The binder, a nanobody, covers a stretch of beta strands on a VOC domain-containing protein, along with neighboring loops and the target's C-terminal tail. The surface mixes hydrophobic side chains with lysines and acidic residues.

Target sequence: MIKGINHIGMAVKSIDETLGLLSGIFGAKEIGRKAFPDIGQTSCLVVIGDSKYELMEPLGSEGIVPKFLAKNGEGFHHISLVSNDLDADCANLESHGVKIIARAGTTAFTHPKTTGGIVYEIEEIKG

Starting nanobody: QVQLAETGGGLVQPGGARTLSCAASESLSAFDILGWYRQAPGKPRELVAEINNYGIRNYGDSLKGRFTISRDNAANTVNLQMNNLAPEDTALYYCNAGIRWRGDKDDYWGQGTQVTVSS

Every structure and binding effect described here is computed, and none is measured. Residues are numbered sequentially along each chain, without an antibody numbering scheme. All mutations are in the binder, and each mutant is built on the running best, initially the starting nanobody.

## Mutant 1: N52Y and Y54G

In the binder's CDR2 loop, Asn52 hydrogen bonds to the backbone of target Ile125. Binder Tyr54 rests against target Lys3, Gly4 and Val82 and bonds to the Ile5 backbone. After N52Y and Y54G, predicted affinity is about level with the running best, which stays in place.

Tyr52 lies along target Lys126 and Gly127, bonding to the Lys126 backbone, while Gly54 makes no lasting contact. Either Tyr54 contributes little or the new tyrosine offsets its loss.

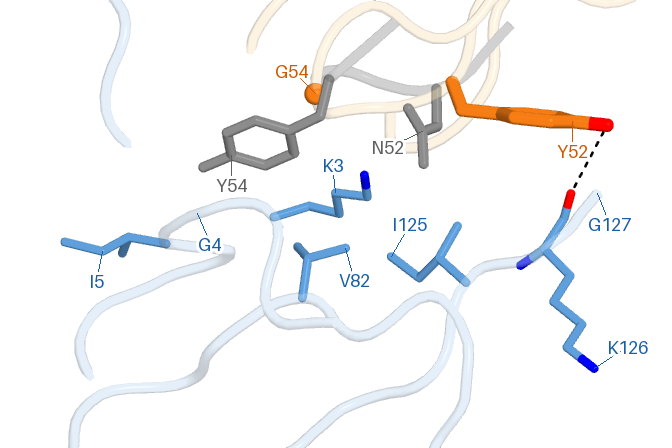
N52Y and Y54G near target Lys3, Val82 and Ile125 to Gly127, with old side chains gray, new ones orange and target residues blue. Only one of the repeated predictions is pictured each time, with dashes for its possible hydrogen bonds; some don't hold up in repeat predictions, and the text doesn't count them.

## Mutant 2: S27A and Y54A

Ser27 in CDR1 hydrogen bonds to target Asp50, and binder Tyr54 covers the patch around target Lys3. Together, S27A and Y54A appear to improve predicted binding, making this the running best.

Ala27 gives up its bond, while Ala54 still reaches target Lys3 and Val82. Binder Ser29 and Glu50 gain bonds to the target backbone, though binder Ala30 loses one. The loops may settle better overall, but neither mutation can be credited alone.

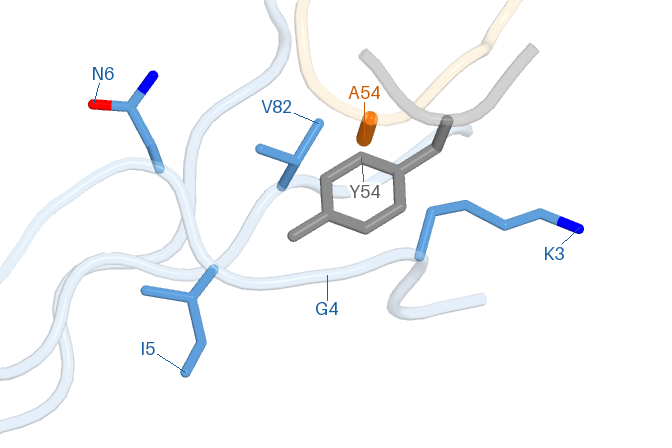
Y54A beside target Lys3 to Asn6 and Val82.

## Mutant 3: N53I, I56W and R102M

In CDR2, Asn53 grazes target Asn6, Val82 and Ile125, and Ile56 meets target Lys3 and Asn84. Arg102 in CDR3 leans on target Ile39 and Phe109. With N53I, I56W and R102M, modelled binding is reduced, and the mutant is dropped.

Ile53 touches target Asn6, Trp56 keeps the same partners and Met102 keeps only target Ile39. Several contacts with the target's tail disappear elsewhere, which may explain the decline.

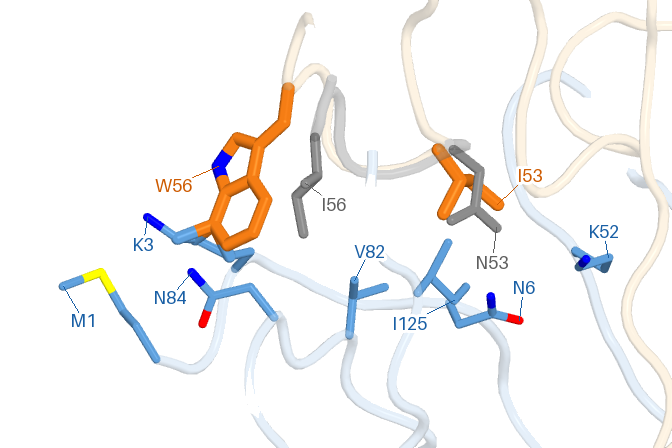
N53I and I56W near target Lys3, Asn6, Val82 and Asn84.

## Mutant 4: A30V

Ala30 in CDR1 sits against target Ile31. Set against the running best, the A30V variant is predicted to bind better and takes its place.

Val30 contacts target Val47, and its backbone hydrogen bonds to target Lys52. Nearby, binder Ala27 and Ser29 engage target Asp50. A somewhat larger hydrophobic group probably seats the loop more snugly.

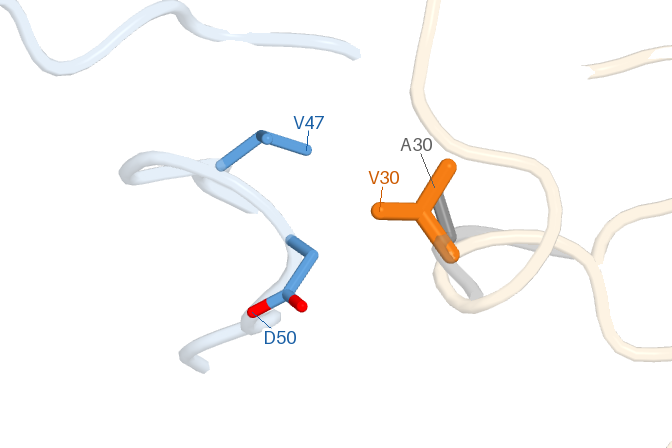
A30V near target Val47 and Asp50, with the old binder overlaid on the new pose.

## Mutant 5: D32E, R102K and D106N

Binder Asp32 hydrogen bonds to target Asn6, forms a salt bridge with Lys52 and touches Ile125. Binder Arg102 now pairs with target Glu54 beside Phe36 and Ile39, and binder Asp106 pairs with target Lys34. After D32E, R102K and D106N, a large loss in affinity is expected, so the running best stands.

Glu32 and Lys102 keep their salt bridges but lose target Asn6 and Ile39 respectively, and neutral Asn106 lets go of target Lys34. Exact length and charge seem to matter, though the blame cannot be divided.

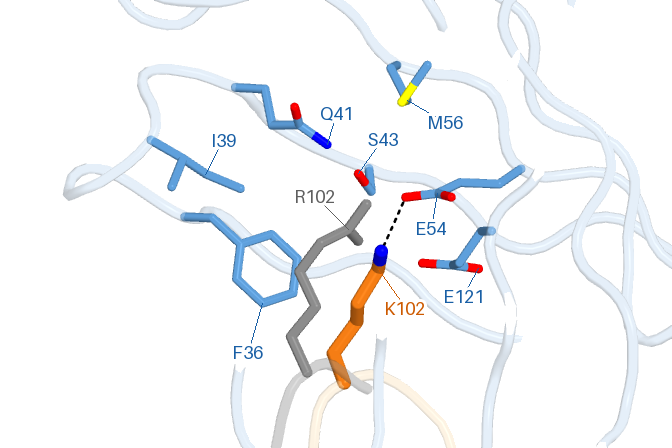
R102K among target Phe36, Ile39 and Glu54.

## Mutant 6: N53T

Binder Asn53 now rests on target Val82. N53T appears to impair modelled binding and is not kept.

Thr53 touches the same valine, so the contacts do not explain the loss.

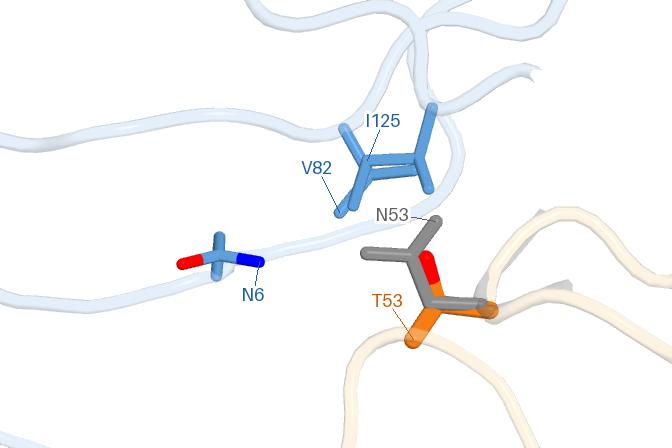
N53T near target Asn6, Val82 and Ile125.

## Mutant 7: I56A, I99V and R102H

Binder Ile56 contacts target Asn84, while binder Ile99 only brushes target Ile31, Leu45 and Lys52. Binder Arg102 spans target Phe36, Ile39 and Glu54. With I56A, I99V and R102H, computed binding improves, and all three are carried forward.

Ala56 has no stable partner, Val99 settles onto target Leu45, and His102 keeps both hydrophobic neighbors while hydrogen bonding to target Glu54. Binder Asp104 also reaches target Phe36. More compact side chains may let CDR3 fit better, but their separate effects are unknown.

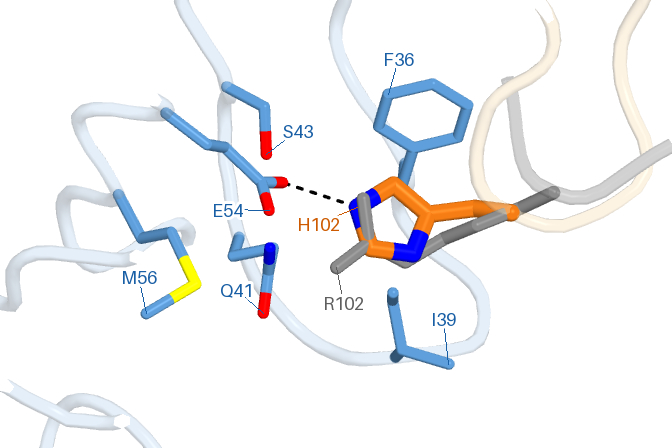
R102H among target Phe36, Ile39 and Glu54.

## Mutant 8: V30L

Binder Val30 lies against target Val47 and Asp50, with its backbone bonded to Lys52. Compared with the running best, the V30L variant is far inferior in predicted binding and is discarded.

Leu30 keeps those contacts and also presses on target Ser51 and Lys52. In CDR3, however, Arg100 slips off target Ile125 and Asp104 off target Phe36. Leucine may be too bulky here, shifting the binder even as it adds local contact.

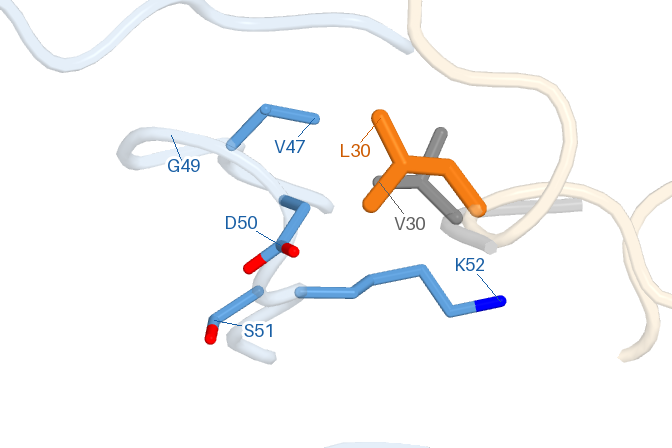
V30L beside target Val47 and Gly49 to Lys52.

## Mutant 9: E26R, V30L and D32A

Binder Glu26 and Asp32 form salt bridges with target Lys29 and Lys52, and binder Val30 sits on target Val47. After E26R, V30L and D32A, predicted affinity falls far below that of the running best, which is retained.

No reliable bound structure emerges, so the new contacts are unknown. Leucine is already costly alone, and removing two acids that face lysines plausibly adds to the harm.

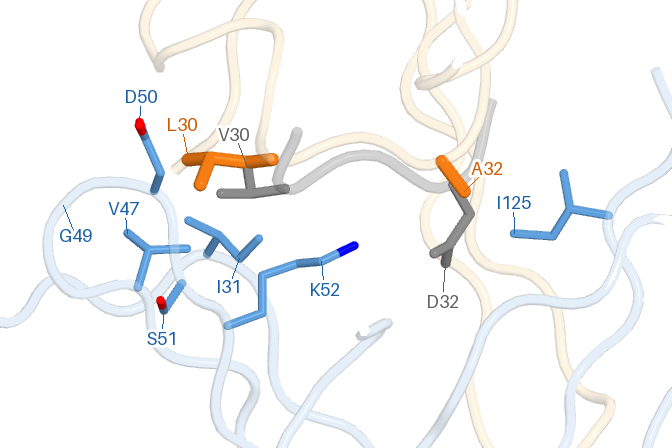
V30L and D32A with target Val47, Asp50, Lys52 and Ile125.

## Mutant 10: N52I and R100K

Binder Asn52 and Arg100 both touch target Ile125, and they hydrogen bond to the target backbone at Ile125 and Gly127 respectively. N52I with R100K appears to weaken predicted binding, and the pair is set aside.

Ile52 lies along the tail, but its side chain cannot hydrogen bond. Lys100 bonds to the backbone of target Glu124 instead, and binder Asn53 leaves target Val82. The original polar grip probably suits the tail better.

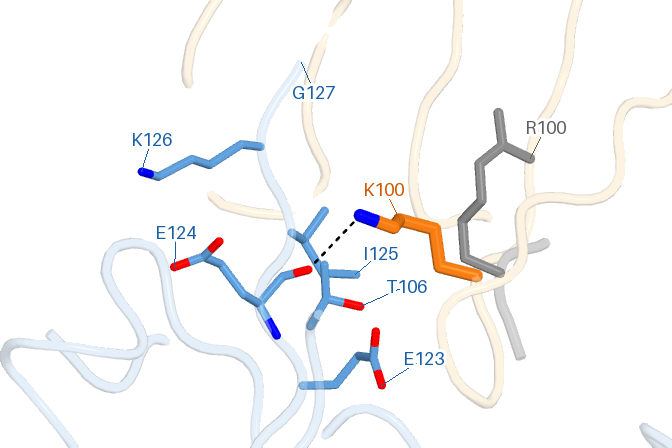
R100K beside target Glu123 to Gly127.

## Mutant 11: S29R, V30K and Y108I

Binder Ser29 and Tyr108 hydrogen bond to the target backbone at Asp50 and Ile31, and binder Val30 contacts target Val47, Asp50 and Lys52. With S29R, V30K and Y108I, modelled binding is sharply reduced, leaving the running best unchanged.

The binder cannot be placed with confidence. Two long, positive side chains near target Lys52 could bring crowding and repulsion, and isoleucine lacks tyrosine's hydroxyl, but these explanations are tentative.

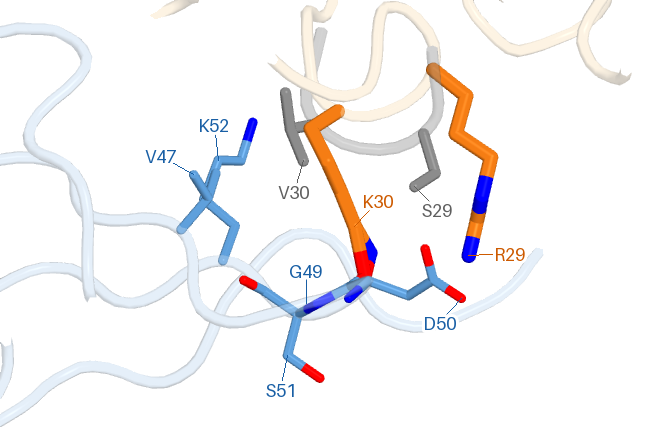
S29R and V30K with target Val47, Asp50 and Lys52.

## Mutant 12: V99P

Val99 in CDR3 rests on target Leu45. Against the running best, the V99P variant is computed to bind far worse and is rejected.

Pro99 still touches that leucine, but binder Ile33 loses target Gly127, binder Asn53 loses target Val82, and binder Asn52 moves its bond to target Lys126. Proline restricts the backbone and lacks an amide hydrogen, so it may distort CDR3 and disturb the neighboring loops.

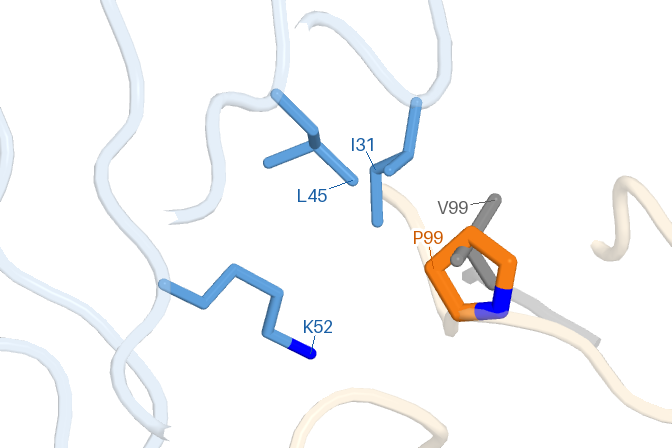
V99P near target Ile31, Leu45 and Lys52.

## Mutant 13: N52V, N53S and W101I

Binder Asn52 and Asn53 contact target Ile125 and Val82 respectively. Binder Trp101 spreads across target Gly32 to Lys34, Phe36 and Ser43 to Leu45. After N52V, N53S and W101I, the binder is expected to lose affinity, so none is kept.

Val52 loses the backbone bond, Ser53 only skims the surface, and Ile101 reaches just Gly32, Phe36 and Leu45 of the target. Binder Asp106 also loses its salt bridge. The missing aromatic face is one plausible cause among several.

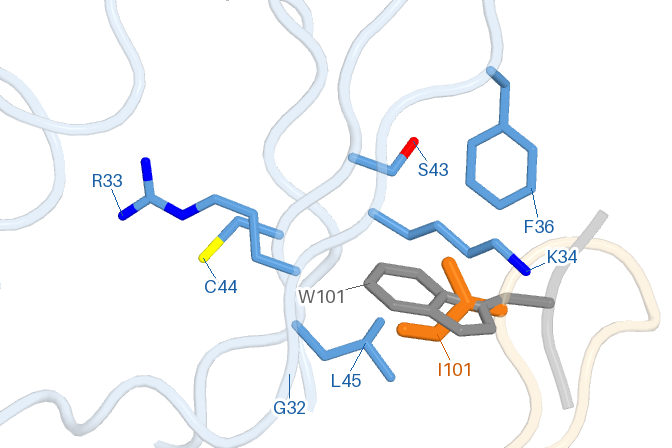
W101I over target Gly32 to Lys34, Phe36 and Leu45.

## Mutant 14: W101Y

Binder Trp101, lying across the strands that carry target Lys34 and Leu45, now changes alone. W101Y appears to have little effect on predicted binding, and the running best keeps tryptophan.

Tyr101 covers target Lys34, Phe36, Ser43 and Leu45 and hydrogen bonds to the Arg33 backbone. Binder His102 gains bonds to target Gln41 and Ser43, while binder Asp104 loses its salt bridge. A smaller ring with added hydrogen bonds seems a fair trade.

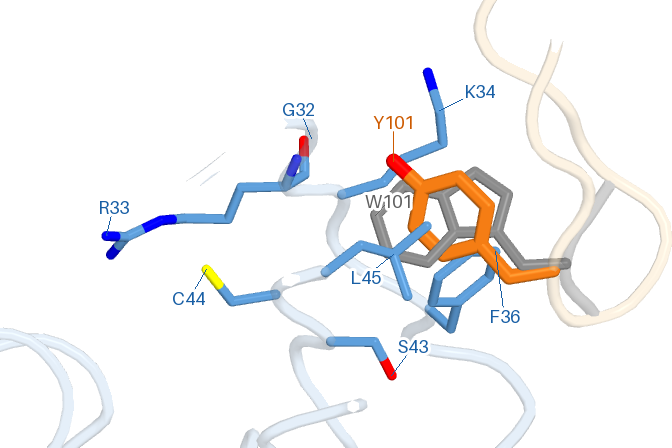
W101Y over target Arg33, Lys34, Phe36, Ser43 and Leu45.

## Mutant 15: A27L, D32T and D104Q

Binder Ala27 touches target Asp50, binder Asp32 engages target Asn6, Lys52 and Ile125, and binder Asp104 pairs with target Lys34 beside Phe36. With A27L, D32T and D104Q, computed binding is greatly reduced, and the mutant is dropped.

Leu27 adds contact with target Gly49, Thr32 keeps only target Ile125, and Gln104 holds target Lys34 by a hydrogen bond. Losing two salt bridges is a likely cause, although bonds to the target's tail also break.

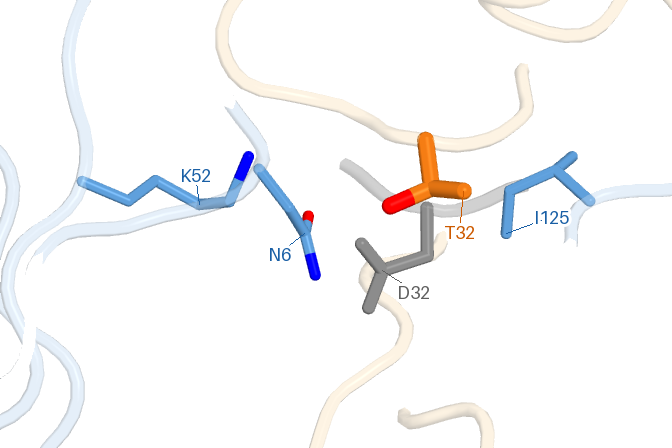
D32T near target Asn6, Lys52 and Ile125.

## What this target wants

The overall best is mutant 7, carrying S27A, A30V, Y54A, I56A, I99V and R102H. It is predicted to bind far better than the starting nanobody, and its interface is modelled with confidence.

Final sequence: QVQLAETGGGLVQPGGARTLSCAASEALSVFDILGWYRQAPGKPRELVAEINNAGARNYGDSLKGRFTISRDNAANTVNLQMNNLAPEDTALYYCNAGVRWHGDKDDYWGQGTQVTVSS

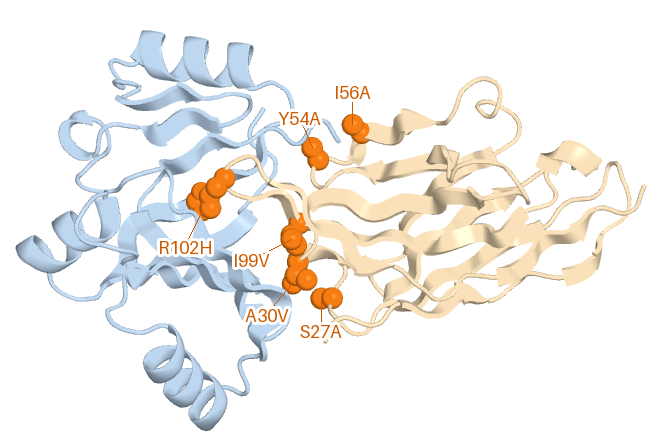
The final complex, with the target pale blue, the binder pale orange and side chains that differ from the start as orange spheres.

The predictions favor closely fitted side chains over the target's hydrophobic spots. Binder position 30, facing target Val47, does better with valine than with alanine or leucine. Position 101 suits a broad aromatic ring, either tryptophan or tyrosine. Beside it, binder Val99 and His102 are favored, though only as part of a combined change, and the same caveat applies to alanine at 27, 54 and 56.

Around these, the favored design keeps acids at binder positions 26, 32, 104 and 106 facing target Lys29, Lys52 and Lys34, while binder Asn52 and Arg100 hydrogen bond to the target's tail. Support for these polar residues comes from mutants with several changes at once.

The predictions argue against a long side chain at binder position 30, proline at 99, threonine at 53, and combinations that give up salt bridges or backbone hydrogen bonds for extra bulk.